Editing an antibody against a Giardia ubiquitin-like protein

The target is a ubiquitin-like domain-containing protein from Giardia intestinalis: MLYILVKRDKDSYYLLVDPAERVDSICRILGRLIGNDPQDIQLLLNGQPIDADLGIFDLDLDEYSTVTYKLRTIVSHDAEMKPVYEYI

The starting antibody Fv, with its heavy (H:) and light (L:) chains each numbered sequentially: VH: QVQLKQSDAELVKPGASVKISCKASGYTDTDPRSHWVKQKPEQGLDWIGYIRDENGIKKYNEKFKDKVTLTADKSSSTASMHLNSLTSEDSAVYFCKRRIVSIRYWGQGTTLTVSS VL: DILMTQSHKFMSTSVGDRVSITCKASQDIKMAFAWYQQKPGRSPKVLIYSASRRSTGVPDRFTGSGSGTDFTLTISNVQSEDLTDYFCQQYYRFPFTFGVGTKLELK

Modelled complex:
């Protein structure tokens, strides 16, 4: 098990994660805490988006690592009536 | 693009010490770990350890803890490996590497030759 | 320490063939496993990470499979540039460890 710091603006959470899991497990844990659908959470490391299907072991994290996140929201719909998202 | 440039090949005598450096360029994030790996000719790789560039926290493979000292200088984006009390068993190519999300970056390698 | 065993130091093949290189971990490492290719005088290149995910720019003829303790790199339609060295690695727990390598040679 690994503690990581997950931050957005002034909000910070220390999450206990299982490194044997995929990154989407972080989104699920965080989503429960902040009341968001995990699919609306984009995690970033070193300013780069993290694919939710990556293994947590692939991120080379330790207890001093900081992960950031953005939240997506619907801002419009395209010509096929599919949602267009913005990350904030 | 991120590049890791290592110091030049070294030819040294037994008993001496050497410092191998690894300078990162094209990198904008402040929190990577620099890993070090040893490769002897026609052999696999040995993981030596890592240093966290931001705060100098490090972890050693037990088999290298008395041979190797890792340091990092954040202001110059340079991680370094100091090897002491050199013997012919230390002759190898040494690599630094970093992992940024899904991309794995390796330095070009530094050949160390310990010869009488 | 977790021992990574590649049972064949050398394997012979022909261009166009299908070859499989195996690696066994001494304990369960889940999917914290990578395959590397190394050409003479060059740095290692990661082919596969997370046991089965191809690294960017790696041709799809390279396929990784397995989990736990038994891992396989399969090269379909072998090309002449594939005739080089392959290493496995675990990154499940420290110290990270590597197999001794398998050299793929022309038959």
């Amino acid at each position: 098990m690994l503690y990581i710091l997950v931050k957005r603006d002034k909000d910070s959470y220390y999450l206990l994660v299982d490194p044997a899991e995929r990154v989407d497990s972080i989104c699920r844990i965080l989503g429960r805490l902040i009341g968001n659908d995990p699919q609306d959470i984009q995690l970033l490391l070193n300013g780069q988006p993290i694919d939710a299907d990556l293994g947590i072991f692939d991120l080379d994290l330790d207890e001093y690592s900081t992960v950031t996140y953005k939240l997506r929201t619907i801002v419009s719909h395209d010509a096929e009536m599919k949602p267009v998202y913005e990350y904030i | 693009q991120v590049q890791l440039k290592q110091s030049d090949a070294e030819l040294v005598k037994p008993g001496a010490s050497v410092k191998i450096s690894c300078k990162a360029s094209g990198y904008t994030d402040t929190d990577p770990r620099s890993h070090w790996v040893k490769q002897k000719p026609e052999q696999g790789l040995d993981w030596i350890g890592y240093i966290r560039d931001e705060n100098g926290i490090k972890k050693y493979n037990e088999k290298f803890k008395d041979k190797v000292t890792l340091t990092a200088d954040k202001s110059s984006s340079t991680a370094s490996m100091h090897l002491n009390s050199l013997t012919s068993e230390d002759s190898a190519v040494y690599f630094c590497k970093r992992r940024i999300v899904s991309i794995r970056y390796w330095g070009q390698g530094t050949t160390l030759t310990v010869s009488s | 320490d977790i021992l990574m065993t590649q049972s064949h130091k050398f394997m012979s093949t022909s261009v166009g063939d299908r070859v499989s290189i195996t690696c066994k971990a001494s304990q369960d490492i889940k999917m914290a496993f990578a395959w590397y290719q190394q050409k003479p005088g060059r740095s290692p290149k990661v082919l596969i990470y997370s046991a089965s995910r191809r690294s960017t720019g790696v041709p799809d003829r390279f396929t990784g499979s397995g989990s736990g303790t038994d891992f396989t790199l399969t090269i379909s339609n072998v090309q002449s540039e594939d005739l080089t060295d392959y290493f496995c690695q675990q990154y499940y727990r420290f110290p990270f460890t590597f197999g001794v390598g398998t050299k793929l040679e022309l038959k």

All structures here are modeled, and the effects on binding are computed estimates that no experiment has tested.

1. What comes of changing H:lysine 58 to alanine and H:isoleucine 100 to glutamate? Predicted affinity stays about the same. Neither position holds a steady contact with the target before or after, which probably explains the tolerance. Elsewhere, H:Asp29 and H:Tyr50 gain hydrogen bonds to target Asn46 and Asp62, without evident benefit. The starting design remains the template for further edits.

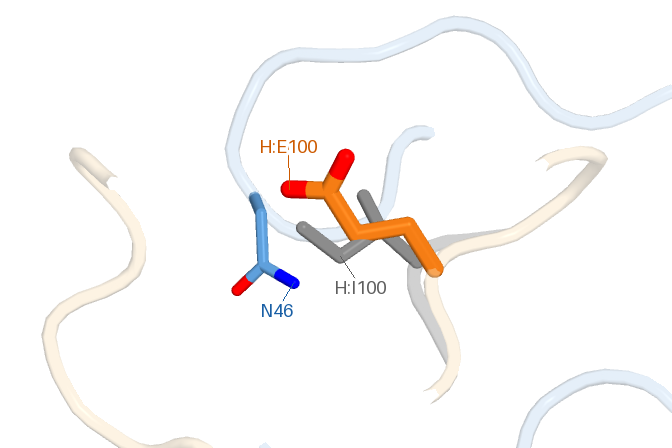
H:isoleucine 100 to glutamate near target Asn46, with the old side chain gray, the new one orange and the target blue. Each close-up shows one of several predicted models, with close polar atoms joined by dashes; the text counts only contacts that most of the models share.

2. How about H:serine 102 to glycine with L:methionine 31 to lysine? This variant is predicted to bind better and becomes the template. In CDR-H3, H:Ser102 only grazed target Leu54, and the glycine grazes Asp58 too. L:Lys31 loses methionine's faint contact with target Arg22. Meanwhile H:Val101 gains packing against target Ile50, so glycine may help the loop settle, though neither edit is isolated.

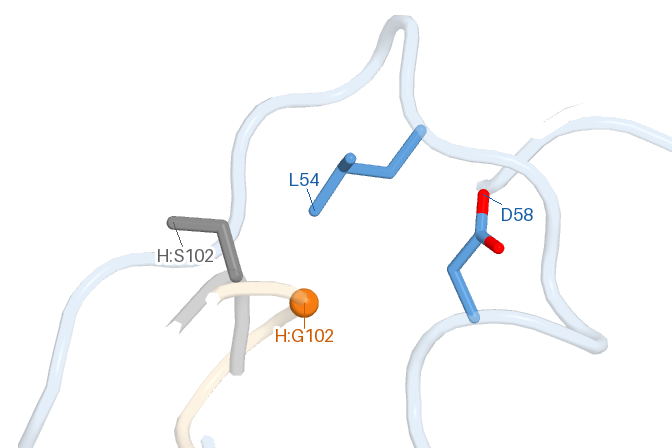
H:serine 102 to glycine beside target Leu54 and Asp58.

3. What happens with H:arginine 33 to leucine and H:valine 101 to glutamine? The variant is predicted to bind far worse, with no reliable model of the complex. In the template, H:Arg33 of CDR-H1 forms salt bridges with target Asp60 and Asp62 and hydrogen-bonds to the Asp60 backbone, while H:Val101 rests on target Gln48 and Ile50. Leucine cannot pair with carboxylates, making it the likelier cause.

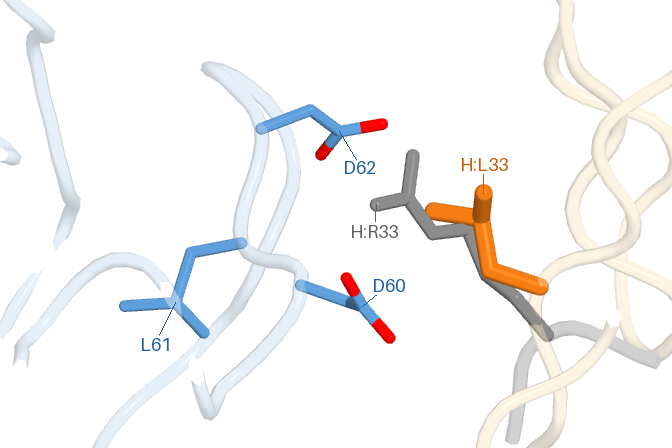
H:arginine 33 to leucine at target Asp60, Leu61 and Asp62.

4. What about H:valine 101 to leucine with H:arginine 104 to glutamine? Predicted affinity increases, and both edits join the template. The longer leucine reaches target Leu45 while keeping Gln48 and Ile50. H:Gln104 gives up arginine's salt bridge to target Asp58, but H:Arg99 takes it over. Broader hydrophobic packing, with that charge still paired, could explain the gain.

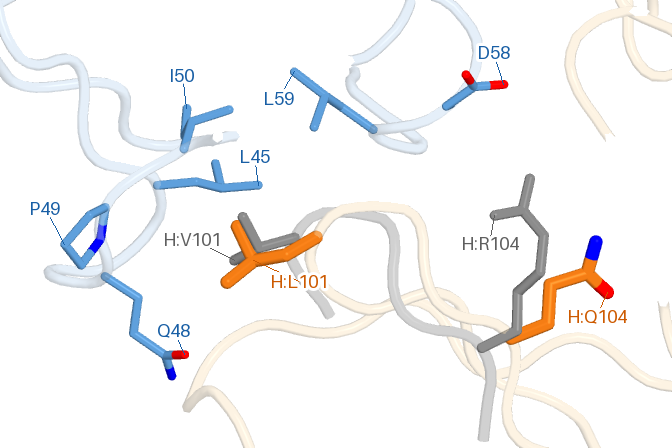
H:valine 101 to leucine and H:arginine 104 to glutamine, with target Leu45, Gln48, Ile50 and Asp58.

5. How do H:arginine 99 to leucine and H:leucine 101 to isoleucine fare? The pair is computed to be unfavorable and is dropped. Isoleucine touches the same target residues as leucine did. H:Leu99 lies against target Asp58 and Asp60, but arginine's salt bridge and backbone hydrogen bond to Asp58 are gone. Putting a nonpolar group against those aspartates is the more plausible cost.

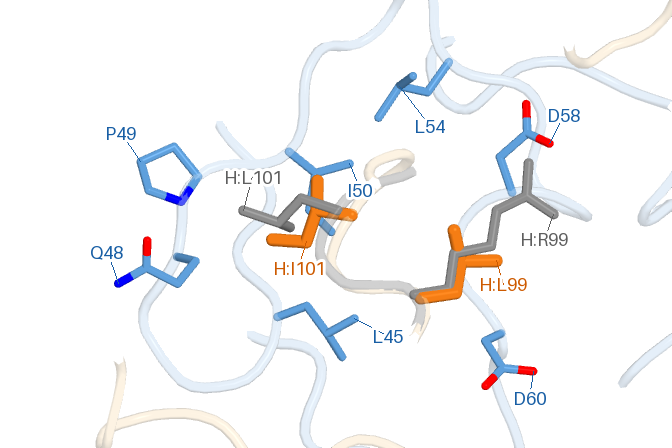
H:leucine 101 to isoleucine and H:arginine 99 to leucine, with target Leu45, Ile50, Asp58 and Asp60.

6. What follows from H:leucine 101 to glutamine and L:tyrosine 92 to leucine? The variant is predicted to bind better and is the new template. H:Gln101 lets go of target Leu45, keeps Ile50 and hydrogen-bonds to the Gln48 backbone. In CDR-L3, L:Leu92 retains tyrosine's contact with target Phe57 and adds Ala20. Salt bridges also form from H:Arg99 to target Asp60 and L:Arg53 to target Asp51, although contacts with target Tyr64 vanish. Either edit could be responsible.

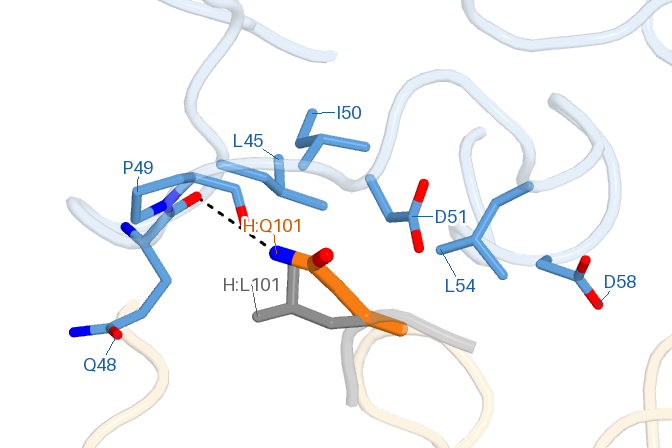
H:leucine 101 to glutamine among target Leu45, Gln48 and Ile50.

7. What do L:lysine 30 to tyrosine and L:tyrosine 91 to lysine do? Predicted affinity decreases sharply, so the template stands. L:Tyr30 sits on target Ala20 as lysine did. L:Tyr91, however, lay against target Phe57 and hydrogen-bonded to Asp58, and its replacement hardly reaches either. H:Gln101 loses its contacts too. The missing ring may have supported the wider interface.

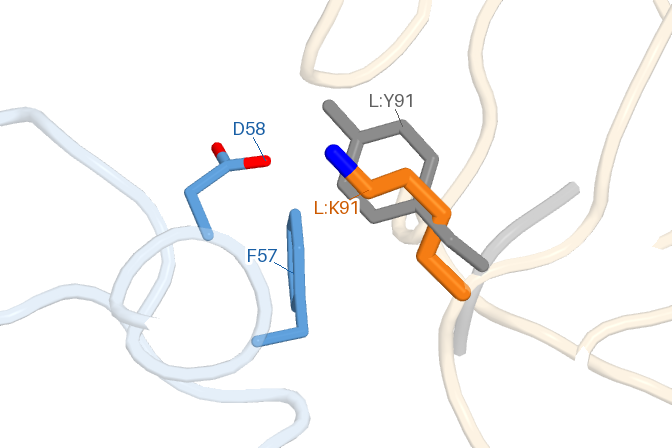
L:tyrosine 91 to lysine beside target Phe57 and Asp58.

8. And if L:lysine 30 to tyrosine is paired with H:arginine 33 to asparagine? The combination is predicted to be very harmful and is discarded. L:Tyr30 still touches target Ala20. H:Asn33 keeps the packing and backbone hydrogen bond at target Asp60, but loses the Asp62 salt bridge and a hydrogen bond to Ser65. This suggests that charge and reach matter here, though L:Tyr30 may share the blame.

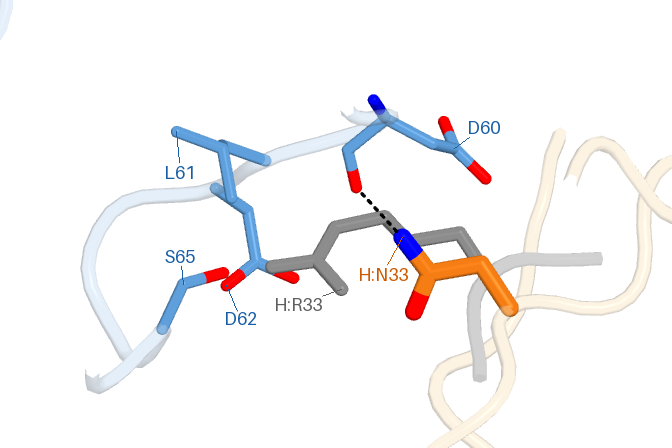
H:arginine 33 to asparagine with target Asp60, Asp62 and Ser65.

9. What is the effect of H:arginine 33 to tyrosine with L:serine 50 to aspartate? This variant is predicted to bind much worse, and its placement on the target is uncertain. Tyrosine removes the positive charge facing target Asp60 and Asp62. L:Ser50 hydrogen-bonded to target Asp58, which an aspartate would probably repel. Either change could suffice, and neither is kept.

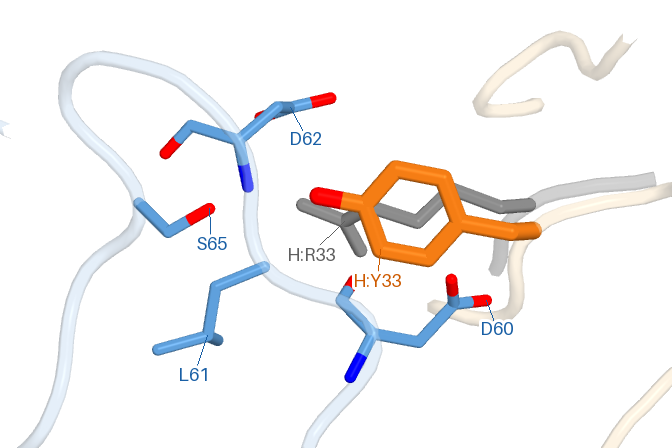
H:arginine 33 to tyrosine, laid onto the template's pose, with target Asp60, Asp62 and Ser65.

10. How does H:arginine 33 to lysine do alongside L:tyrosine 49 to aspartate? The edits are predicted to be harmless, with no clear gain, and the template stays. H:Lys33 loses target Ser65 but keeps the Asp60 backbone hydrogen bond and forms salt bridges to Asp60 and Asp62. The framework residue L:Tyr49 only brushed target Leu54 and Asp58, and aspartate makes no lasting contact. Set against leucine, asparagine and tyrosine, lysine points to positive charge as the requirement at H:33.

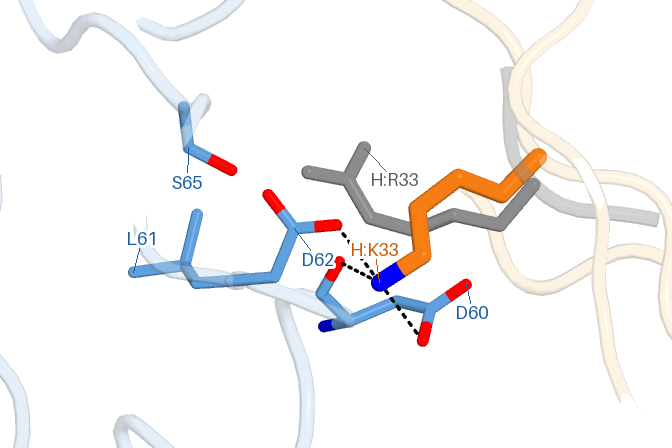
H:arginine 33 to lysine with target Asp60, Asp62 and Ser65.

11. What results from L:alanine 32 to lysine and L:tyrosine 91 to leucine? Together they are computed to be strongly unfavorable, yielding no trustworthy complex, and are set aside. Both original residues nestle against target Phe57. A long, charged lysine may not fit in alanine's space, and leucine cannot supply tyrosine's hydrogen bond to target Asp58.

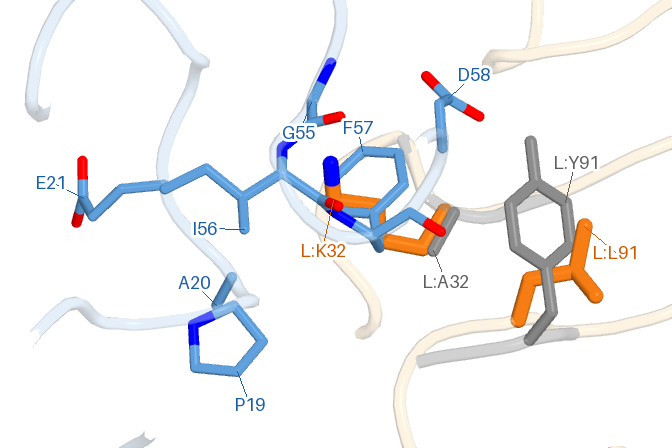
L:alanine 32 to lysine and L:tyrosine 91 to leucine, laid onto the template's pose, near target Phe57 and Asp58.

12. What about H:aspartate 29 to phenylalanine with L:tyrosine 91 to lysine? Predicted affinity decreases steeply, and the template is retained. H:29 stays peripheral, skimming target Asn46 and now Gln48. This time L:Lys91 forms a salt bridge with target Asp58, but the packing on Phe57 is again lost. Charge pairing seems a poor substitute for the aromatic ring.

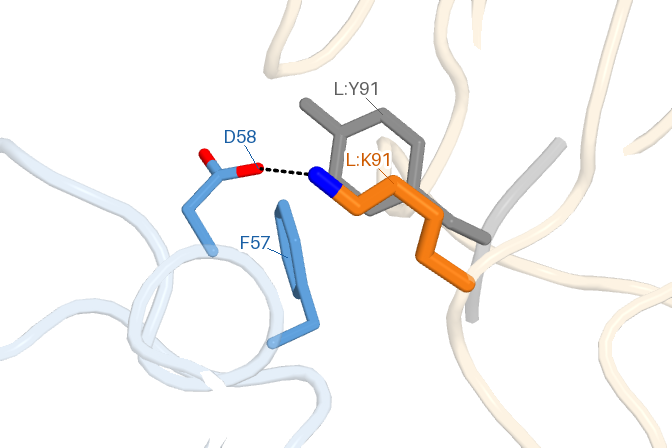
L:tyrosine 91 to lysine with target Phe57 and Asp58.

13. What happens on changing H:glutamine 101 to serine and L:lysine 31 back to methionine? The variant is predicted to bind about as well, and the template is unchanged. Serine loses the contacts with target Gln48 and Ile50, and H:Gly102 loses a backbone hydrogen bond to target Asp58. L:31 remains marginal near target Phe57, with methionine also grazing Arg22. The contacts do not explain why these losses cost so little.

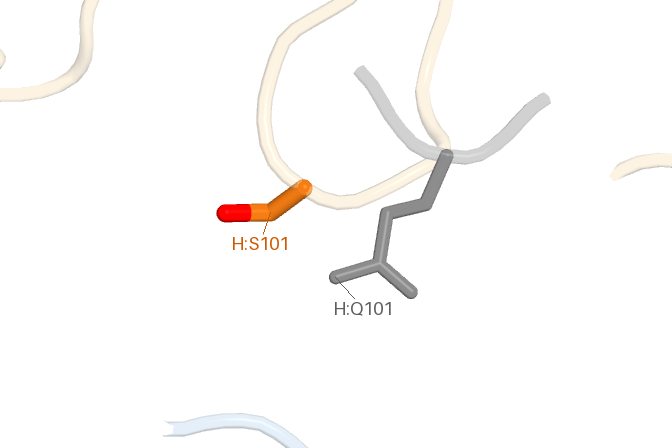
H:glutamine 101 to serine, with the template laid onto the new pose and no target residue close enough to draw.

14. How do H:asparagine 55 to threonine and L:lysine 30 to arginine play out? They are computed to be roughly neutral and are not carried forward. H:55 has no steady target contact in either form. L:Arg30 stays on target Ala20 and adds a salt bridge to Glu21, which may be too exposed to water to contribute much.

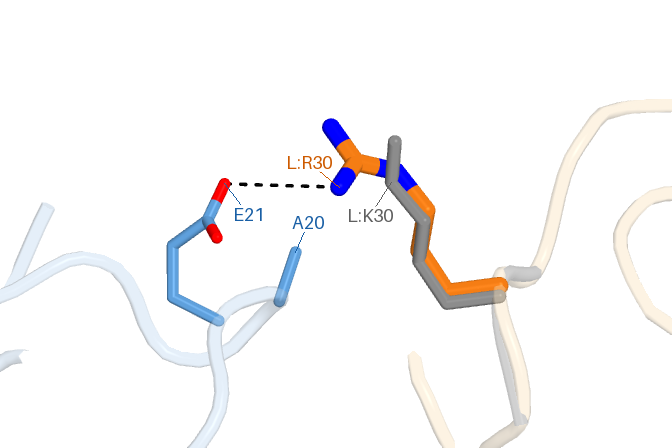
L:lysine 30 to arginine beside target Ala20 and Glu21.

15. What if L:lysine 30 to arginine comes with L:leucine 92 to arginine? This variant is predicted to bind far worse and is dropped. L:Arg30 keeps target Ala20 and now pairs with Asp18. L:Arg92 still touches target Phe57 but loses Ala20. Since L:Arg30 was tolerated in the previous variant, the likely problem is the charge at L:92, against a nonpolar patch.

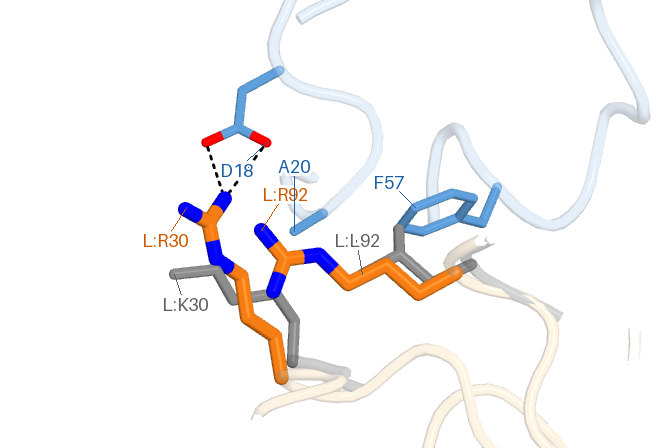
L:lysine 30 to arginine and L:leucine 92 to arginine, with target Asp18, Ala20 and Phe57 and the template laid onto the new pose.

The best design is variant 6, which has a confidently modeled interface and is predicted to bind far better than the start. It carries the edits to H:Gln101, H:Gly102, H:Gln104, L:Lys31 and L:Leu92: VH: QVQLKQSDAELVKPGASVKISCKASGYTDTDPRSHWVKQKPEQGLDWIGYIRDENGIKKYNEKFKDKVTLTADKSSSTASMHLNSLTSEDSAVYFCKRRIQGIQYWGQGTTLTVSS VL: DILMTQSHKFMSTSVGDRVSITCKASQDIKKAFAWYQQKPGRSPKVLIYSASRRSTGVPDRFTGSGSGTDFTLTISNVQSEDLTDYFCQQYLRFPFTFGVGTKLELK

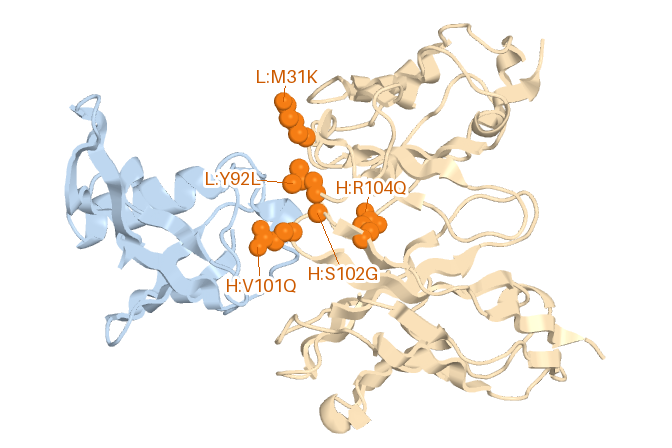
The final complex, with the target pale blue, the binder pale orange and the changed side chains as orange spheres.

The predictions favor a binder that serves both the target's acidic stretch and the nonpolar patch beside it. Target Asp58, Asp60 and Asp62 call for positive charges and hydrogen-bond donors: arginine or lysine at H:33 and arginine at H:99, supported by H:His35, H:Tyr50, H:Arg52 and L:Ser50. Target Phe57 is best met by small L:Ala32, by leucine at L:92, which also covers target Ala20, and by tyrosine at L:91, which combines a ring with a hydrogen bond to Asp58. Near target Gln48 and Ile50 the demands are looser, with several uncharged side chains accepted at H:101 next to H:Gly102.

Because every variant pairs edits, these preferences are inferences. They argue against removing the positive charge at H:33 or H:99, replacing L:Tyr91, or putting charged side chains against target Phe57. They also suggest caution with an acid at L:50 or tyrosine at L:30, and little reward from extra salt bridges at the rim.